A binder for this site on the YCII-related domain-containing protein from Actinomycetes had to fit a surface assembled from helices, strands and loops, where charged side chains lay among small nonpolar ones. The binder here was a nanobody, examined as a ranked series of mutants. All structures were predicted, and each effect came from comparing modelled interfaces, with nothing measured.

Target sequence: MALFAVTYRYEAEQTAEREANKPAHRAWLQARVADGEILTVGPFLDGSGALLLVESDDDESARALVSRDPHCVEGMVSEVVVRPWTPVFGLLAEGH

Starting nanobody: QLQLVETGGGLVKPGGSLRLSCVVSGFDVPFNAMAWVRQAPGKELEWVSSIADDGKEIYYEDSVKGRFTISTDNAKNTLYLQMSSLKPEDTAVYYCARLLKINGRPVIMHWGQGTQVTVSS

Co-folded model of the target and the binder:
Amino acid sequence: MALFAVTYRYEAEQTAEREANKPAHRAWLQARVADGEILTVGPFLDGSGALLLVESDDDESARALVSRDPHCVEGMVSEVVVRPWTPVFGLLAEGH
Amino acid sequence: QLQLVETGGGLVKPGGSLRLSCVVSGFDVPFNAMAWVRQAPGKELEWVSSIADDGKEIYYEDSVKGRFTISTDNAKNTLYLQMSSLKPEDTAVYYCARLLKINGRPVIMHWGQGTQVTVSS
């Protein structure tokens, strides 16, 4: 198991569509957080995207997981970047 | 509900032309990378052409470059493939696909039922 920093890019022109898709997106996120597959997730405050911290076996598994997000499935995300990441200090550095 | 519906296939003589259409519902073509892919009988899926989510970057497989043109009509939420100078080797089922770019690589998220193109005397 490893950690991955995942970012979504949003296009401003799709804000209304993302709002309509938000209940499905949030339900999926809450399930992945309950499963321990997503440690935390939130939008960038400028509206340009979102950050997810994903715990997965490898890069390919992290990409497969986030591709099932209703936002990705419904075309609300224009690009996904998945980068391996390791916490050095702070709450997440304990036990990871 | 997401749908991609391909039409415009058929039988055509070598050297002929066809225009494929893909009518999309459930997402917006202008904000999603789109592609045409094809599969000939007994062969693996082959990329034909793609267009980036901003409409500026267009890719063509070497074997179709100069003969095929990908385009969109945003008002109709439709993707097109204009095919000219068709060859028997172009015979395949053609699929319209929605792509998501993950770490710079296109991933097929959805594709349609396909439309058959047959190039034969």

Residues are numbered sequentially along each chain, without an antibody numbering scheme. The starting nanobody served as the current lead until a mutant displaced it.

R98A, in CDR3, underperformed the start by a wide margin in silico. The binder's Arg98 had hydrogen-bonded to the backbone of the target's Cys72 and Val73. Alanine has neither the reach nor the side-chain donors to do this, which may explain why the mutant could not be placed reliably on the target.

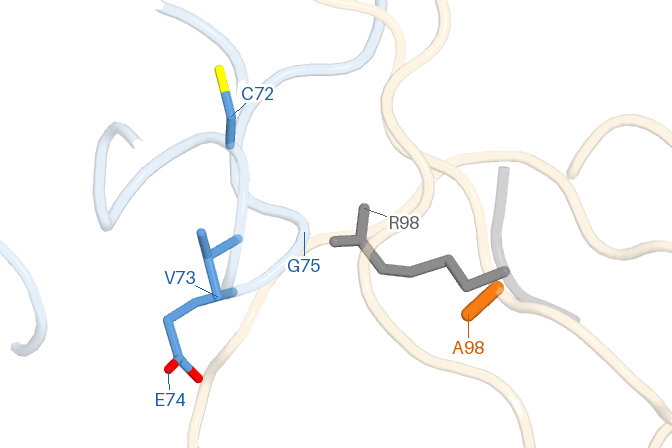
R98A laid onto the earlier pose near target Cys72 and Val73, with the old side chain gray, the new one orange and target residues blue. Each close-up shows one of several predicted models, with close polar atoms joined by dashes; the text follows the consensus of the predictions, so the two can differ.

I102K, also in CDR3, was computed to be strongly unfavorable. Ile102 had rested against the target's Arg63 and Val80, and with lysine no dependable complex emerged. A positive charge probably suited neither the arginine nor the nonpolar valine.

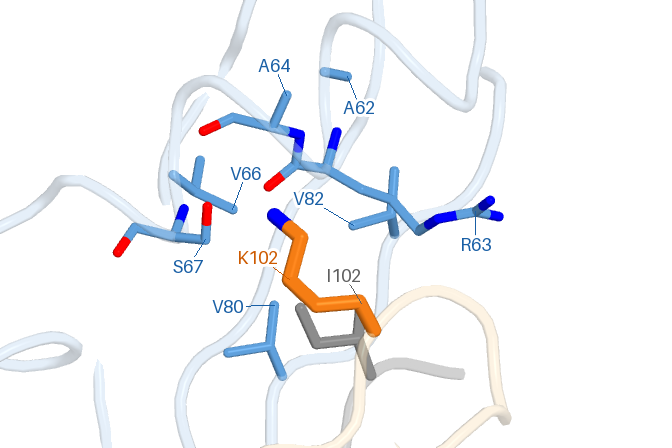
I102K laid onto the earlier pose, with target Arg63, Val80 and their neighbors.

The CDR3 change L100I was expected to hurt badly. Leu100 had nestled among the target's Cys72, Val77 and Val80, whereas its isomer left the binding mode uncertain. Moving the branch closer to the backbone preserves size and hydrophobicity, so shape seemed to matter here.

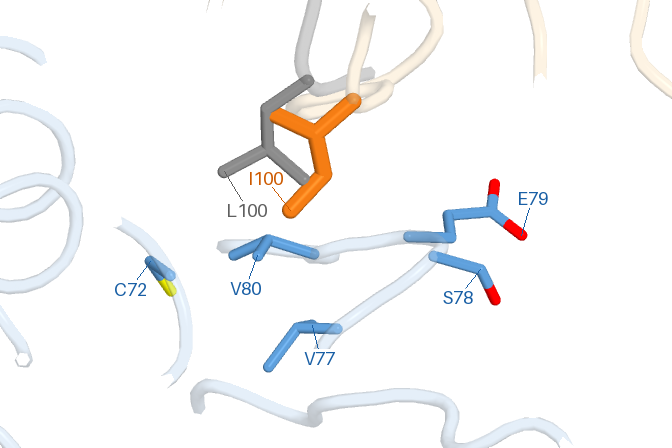
L100I beside target Cys72, Val77 and Val80.

D54K, in CDR2, greatly outperformed the start in silico and became the current lead. Asp54 had made no consistent contact, but Lys54 formed salt bridges with Glu11 and Glu13 on a target loop. The binder's Phe31 also gained contact with Glu11, and its Asp53 no longer sat close to that like charge. Reversing the charge apparently turned an acidic patch into a partner.

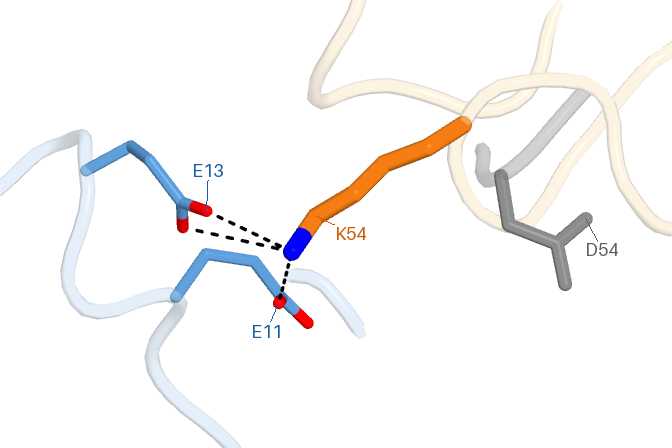
D54K with target Glu11 and Glu13.

Adding D28T in CDR1 was computed to be favorable, and the change was carried forward with D54K. Asp28 had held a negative charge near the target's Glu17, and threonine hydrogen-bonded to that glutamate instead. Trading repulsion for a neutral donor plausibly outweighed the loss of the contact between binder Phe31 and target Glu11.

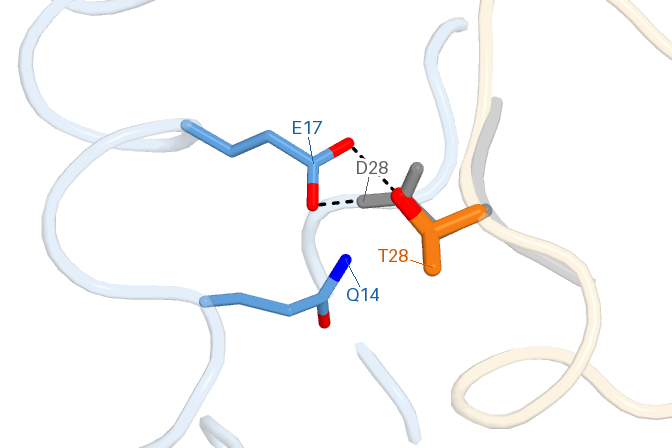
D28T with target Gln14 and Glu17.

The CDR1 mutant F31N fell far short of the current lead in silico. The phenyl ring had lain against the target's Glu13 and Gln14, while asparagine only grazed Glu17, Glu74, Gly75 and Met76. The binder's Thr28 lost its bond to Glu17 and its Asn32 lost hold of Gly75, suggesting that the ring helped position the whole loop.

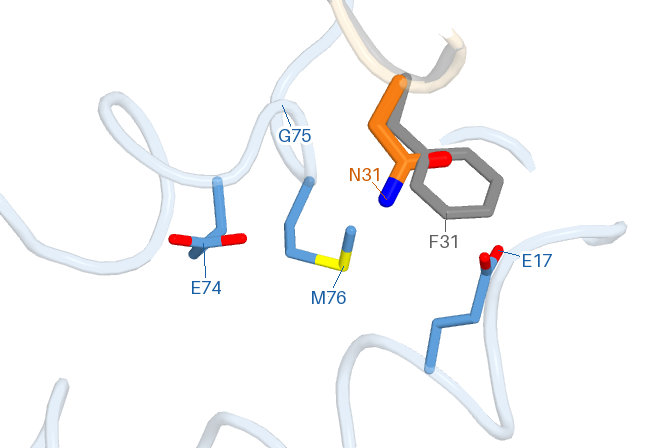
F31N with the old binder laid onto the new pose, near target Glu17, Glu74, Gly75 and Met76.

I102L was expected to hurt. Leucine met the same target residues as isoleucine, Arg63 and Val80, although the binder's Leu100 lost contact with target Val77. A subtle shift in CDR3 packing was possible, but the contacts offered only a partial explanation.

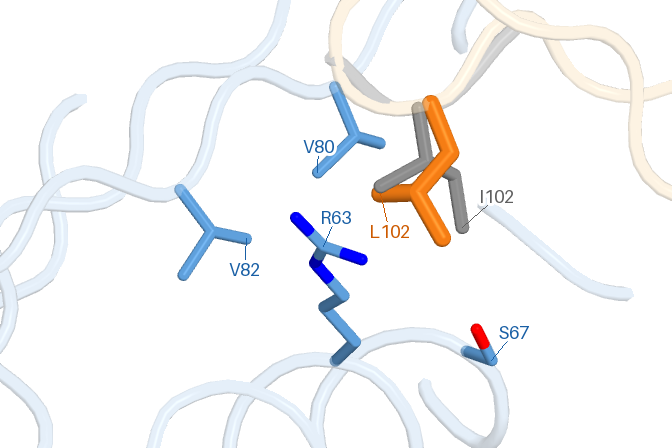
I102L among target Arg63, Ser67, Val80 and Val82.

K54F came out as highly unfavorable in the calculation. The salt bridges to the target's Glu11 and Glu13 gave way to a glancing contact with Glu13, and binder Asn32 lost its hydrogen bond to target Gly75. Taken with the aspartate result, this pointed to positive charge as the useful property at position 54.

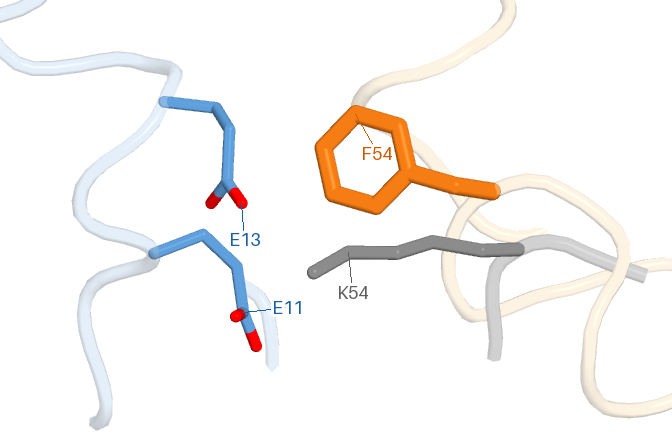
K54F with target Glu11 and Glu13.

With M109L in CDR3, the design underperformed severely in silico. Met109 had leaned on the target's Ser67, but leucine only skimmed Ser67 and Cys72. Some contacts appeared elsewhere, yet CDR1 lost its hydrogen bonds to target Glu17 and Gly75. The flexible, unbranched methionine may have let both loops settle at once.

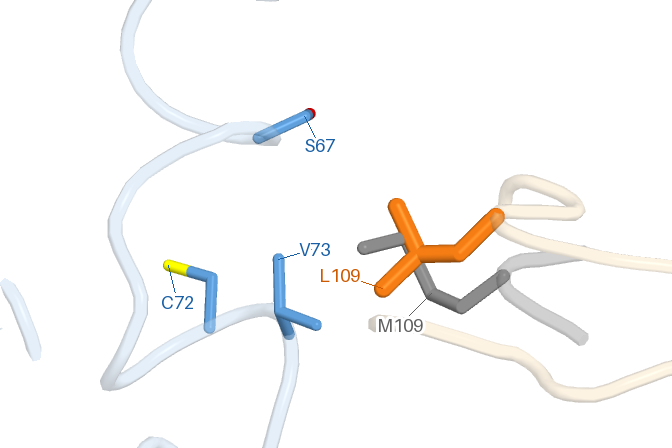
M109L beside target Ser67, Cys72 and Val73.

A large penalty was computed for F31G. Removing the ring ended its contacts with the target's Glu13 and Gln14 and left only a faint touch on Gly75. Binder Thr28, Asn32 and Ile102 each lost a contact too, so the missing bulk, perhaps with added backbone freedom, seemed to be felt as far as CDR3.

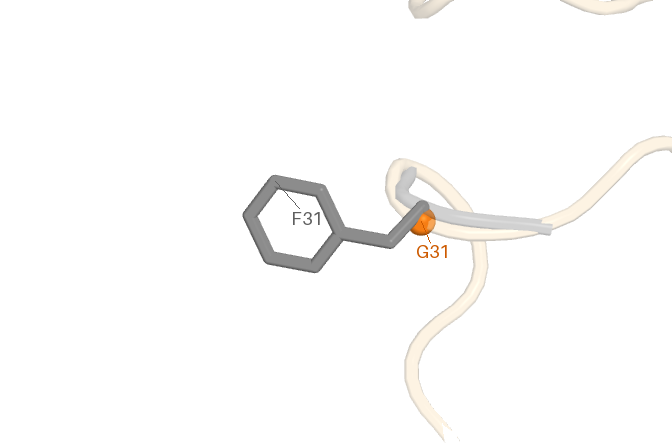
F31G with the old binder laid onto the new pose and no target residue near enough to draw.

L100R was expected to hurt greatly. In the current lead, Leu100 touched the target's Cys72, Val77, Glu79 and Val80, and the arginine mutant yielded no trustworthy arrangement. Despite the nearby glutamate, this mostly nonpolar patch probably could not house a long, charged side chain.

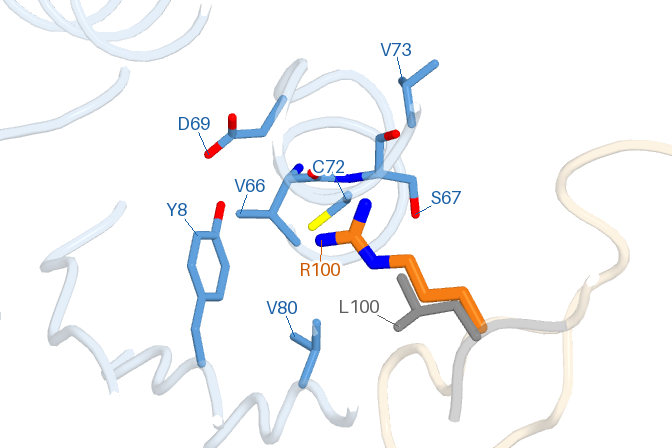
L100R laid onto the earlier pose, among target residues including Asp69, Cys72 and Val80.

P30R, in CDR1, outperformed the current lead in silico and was kept alongside D28T/D54K. Neither proline nor arginine made a persistent contact with the target, so the contacts did not explain the gain. Longer-range attraction to the acidic surface and a less constrained loop were both possibilities.

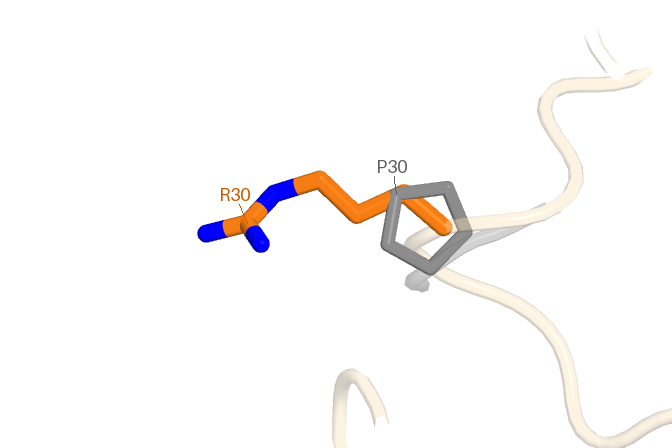
P30R, with no target residue near enough to draw.

On that background, F31H was computed to be very unfavorable. Histidine kept the contacts with the target's Glu13 and Gln14, but binder Asn32 lost both its hydrogen bond and its packing with target Gly75. A smaller, more polar ring apparently could not support the neighboring residue as phenylalanine had.

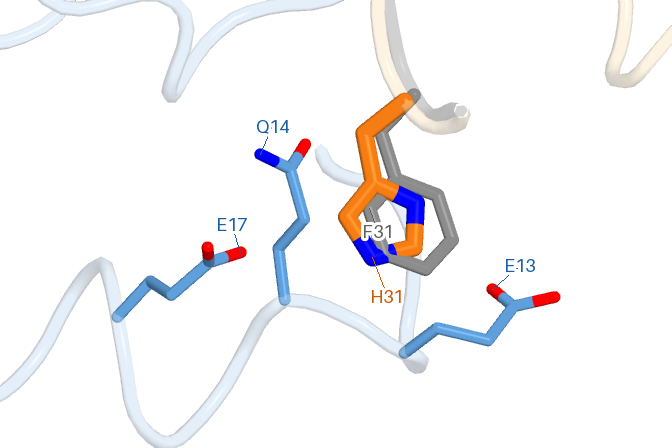
F31H with target Glu13, Gln14 and Glu17.

N103S, in CDR3, was about neutral in silico and was not adopted. Like asparagine, serine paired its backbone with the target's Val80 and hydrogen-bonded to the backbone of Val82. Packing against target Val82 and Val77 was lost, perhaps offset by new contacts such as a salt bridge from binder Arg105 to target Glu60.

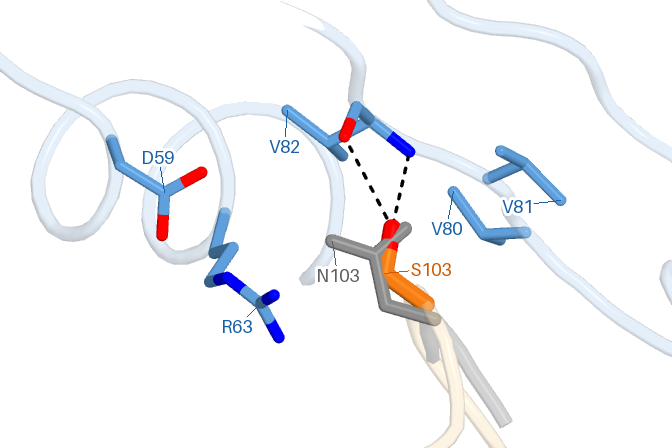
N103S near target Val80, Val81 and Val82.

The T28L mutant heavily underperformed the current lead in silico. Leucine could not replace the hydrogen bond to the target's Glu17 and found no lasting contact of its own. Binder Asn32 also parted from target Gly75, and binder Lys54 lost its bridge to Glu11. Position 28 thus seemed to need a small polar group as well as freedom from negative charge.

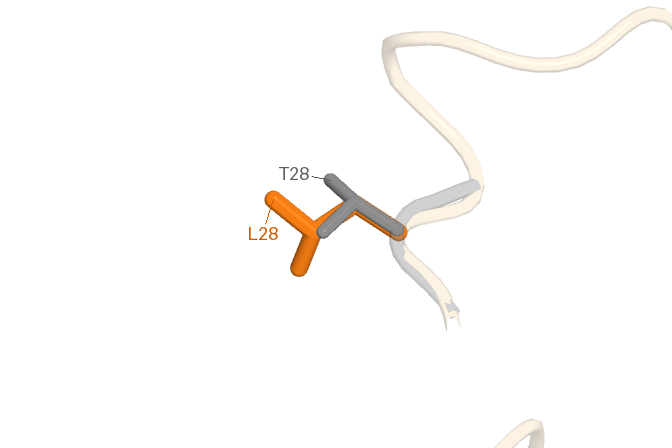
T28L with the old binder laid onto the new pose and no target residue near enough to draw.

N103I was computed to be unfavorable. Isoleucine kept the backbone pairing with the target's Val80 and lay against Glu79 and Val81, but gave up the hydrogen bond and packing at Val82. Gains elsewhere, including a salt bridge from binder Asp53 to target Arg9, did not compensate. Because serine had kept the Val82 hydrogen bond and held level, losing it was a likely cause.

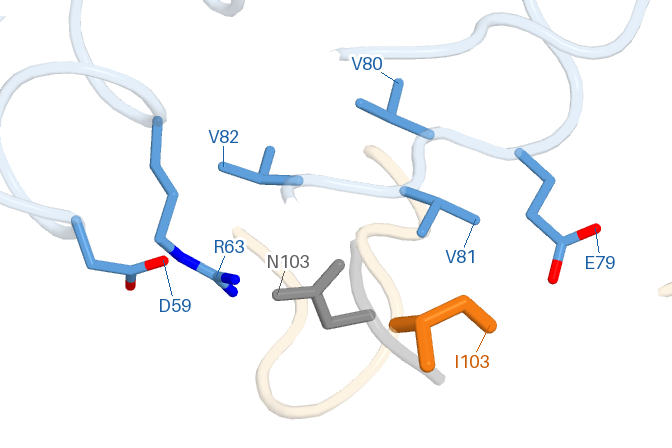
N103I beside target Glu79, Val80, Val81 and Val82.

The best design overall was D28T/P30R/D54K, which far outperformed the start in silico and had a confidently predicted interface.

Final nanobody: QLQLVETGGGLVKPGGSLRLSCVVSGFTVRFNAMAWVRQAPGKELEWVSSIADKGKEIYYEDSVKGRFTISTDNAKNTLYLQMSSLKPEDTAVYYCARLLKINGRPVIMHWGQGTQVTVSS

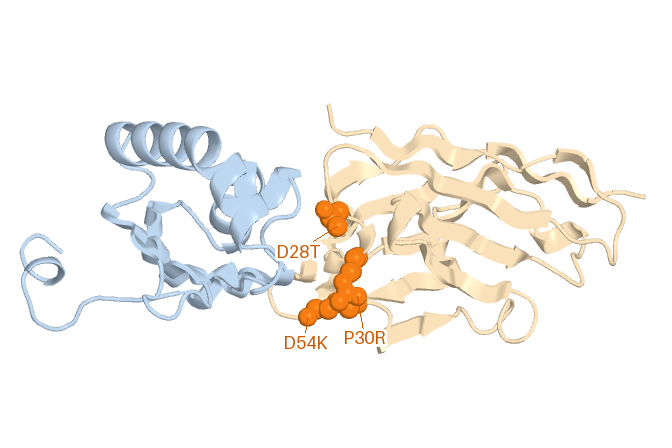
The whole final complex, with the target pale blue, the binder pale orange and the side chains of D28T/P30R/D54K as orange spheres.

Against the target's acidic patch, the predictions favored positive charge and hydrogen-bond donors: binder Lys54 for target Glu11 and Glu13, and binder Thr28 for target Glu17. Arginine was preferred to proline at binder position 30, without a direct partner. The binder's Phe31 was favored over every smaller replacement tried, lying against target Glu13 and Gln14 while neighboring Asn32 held target Gly75.

In CDR3, the predictions favored closely fitted nonpolar side chains: Leu100 against target Cys72, Val77 and Val80, Ile102 against target Arg63 and Val80, and Met109 against target Ser67 and Cys72. They also favored hydrogen bonds to the target's backbone, from Arg98, from the main chain at positions 101 and 103, and from asparagine or serine at 103. The things to avoid were acidic or hydrophobic residues at binder positions 28 and 54, truncation of Arg98, positive charge at 100 or 102, isoleucine at 103, and even conservative changes of shape at 100, 102 and 109.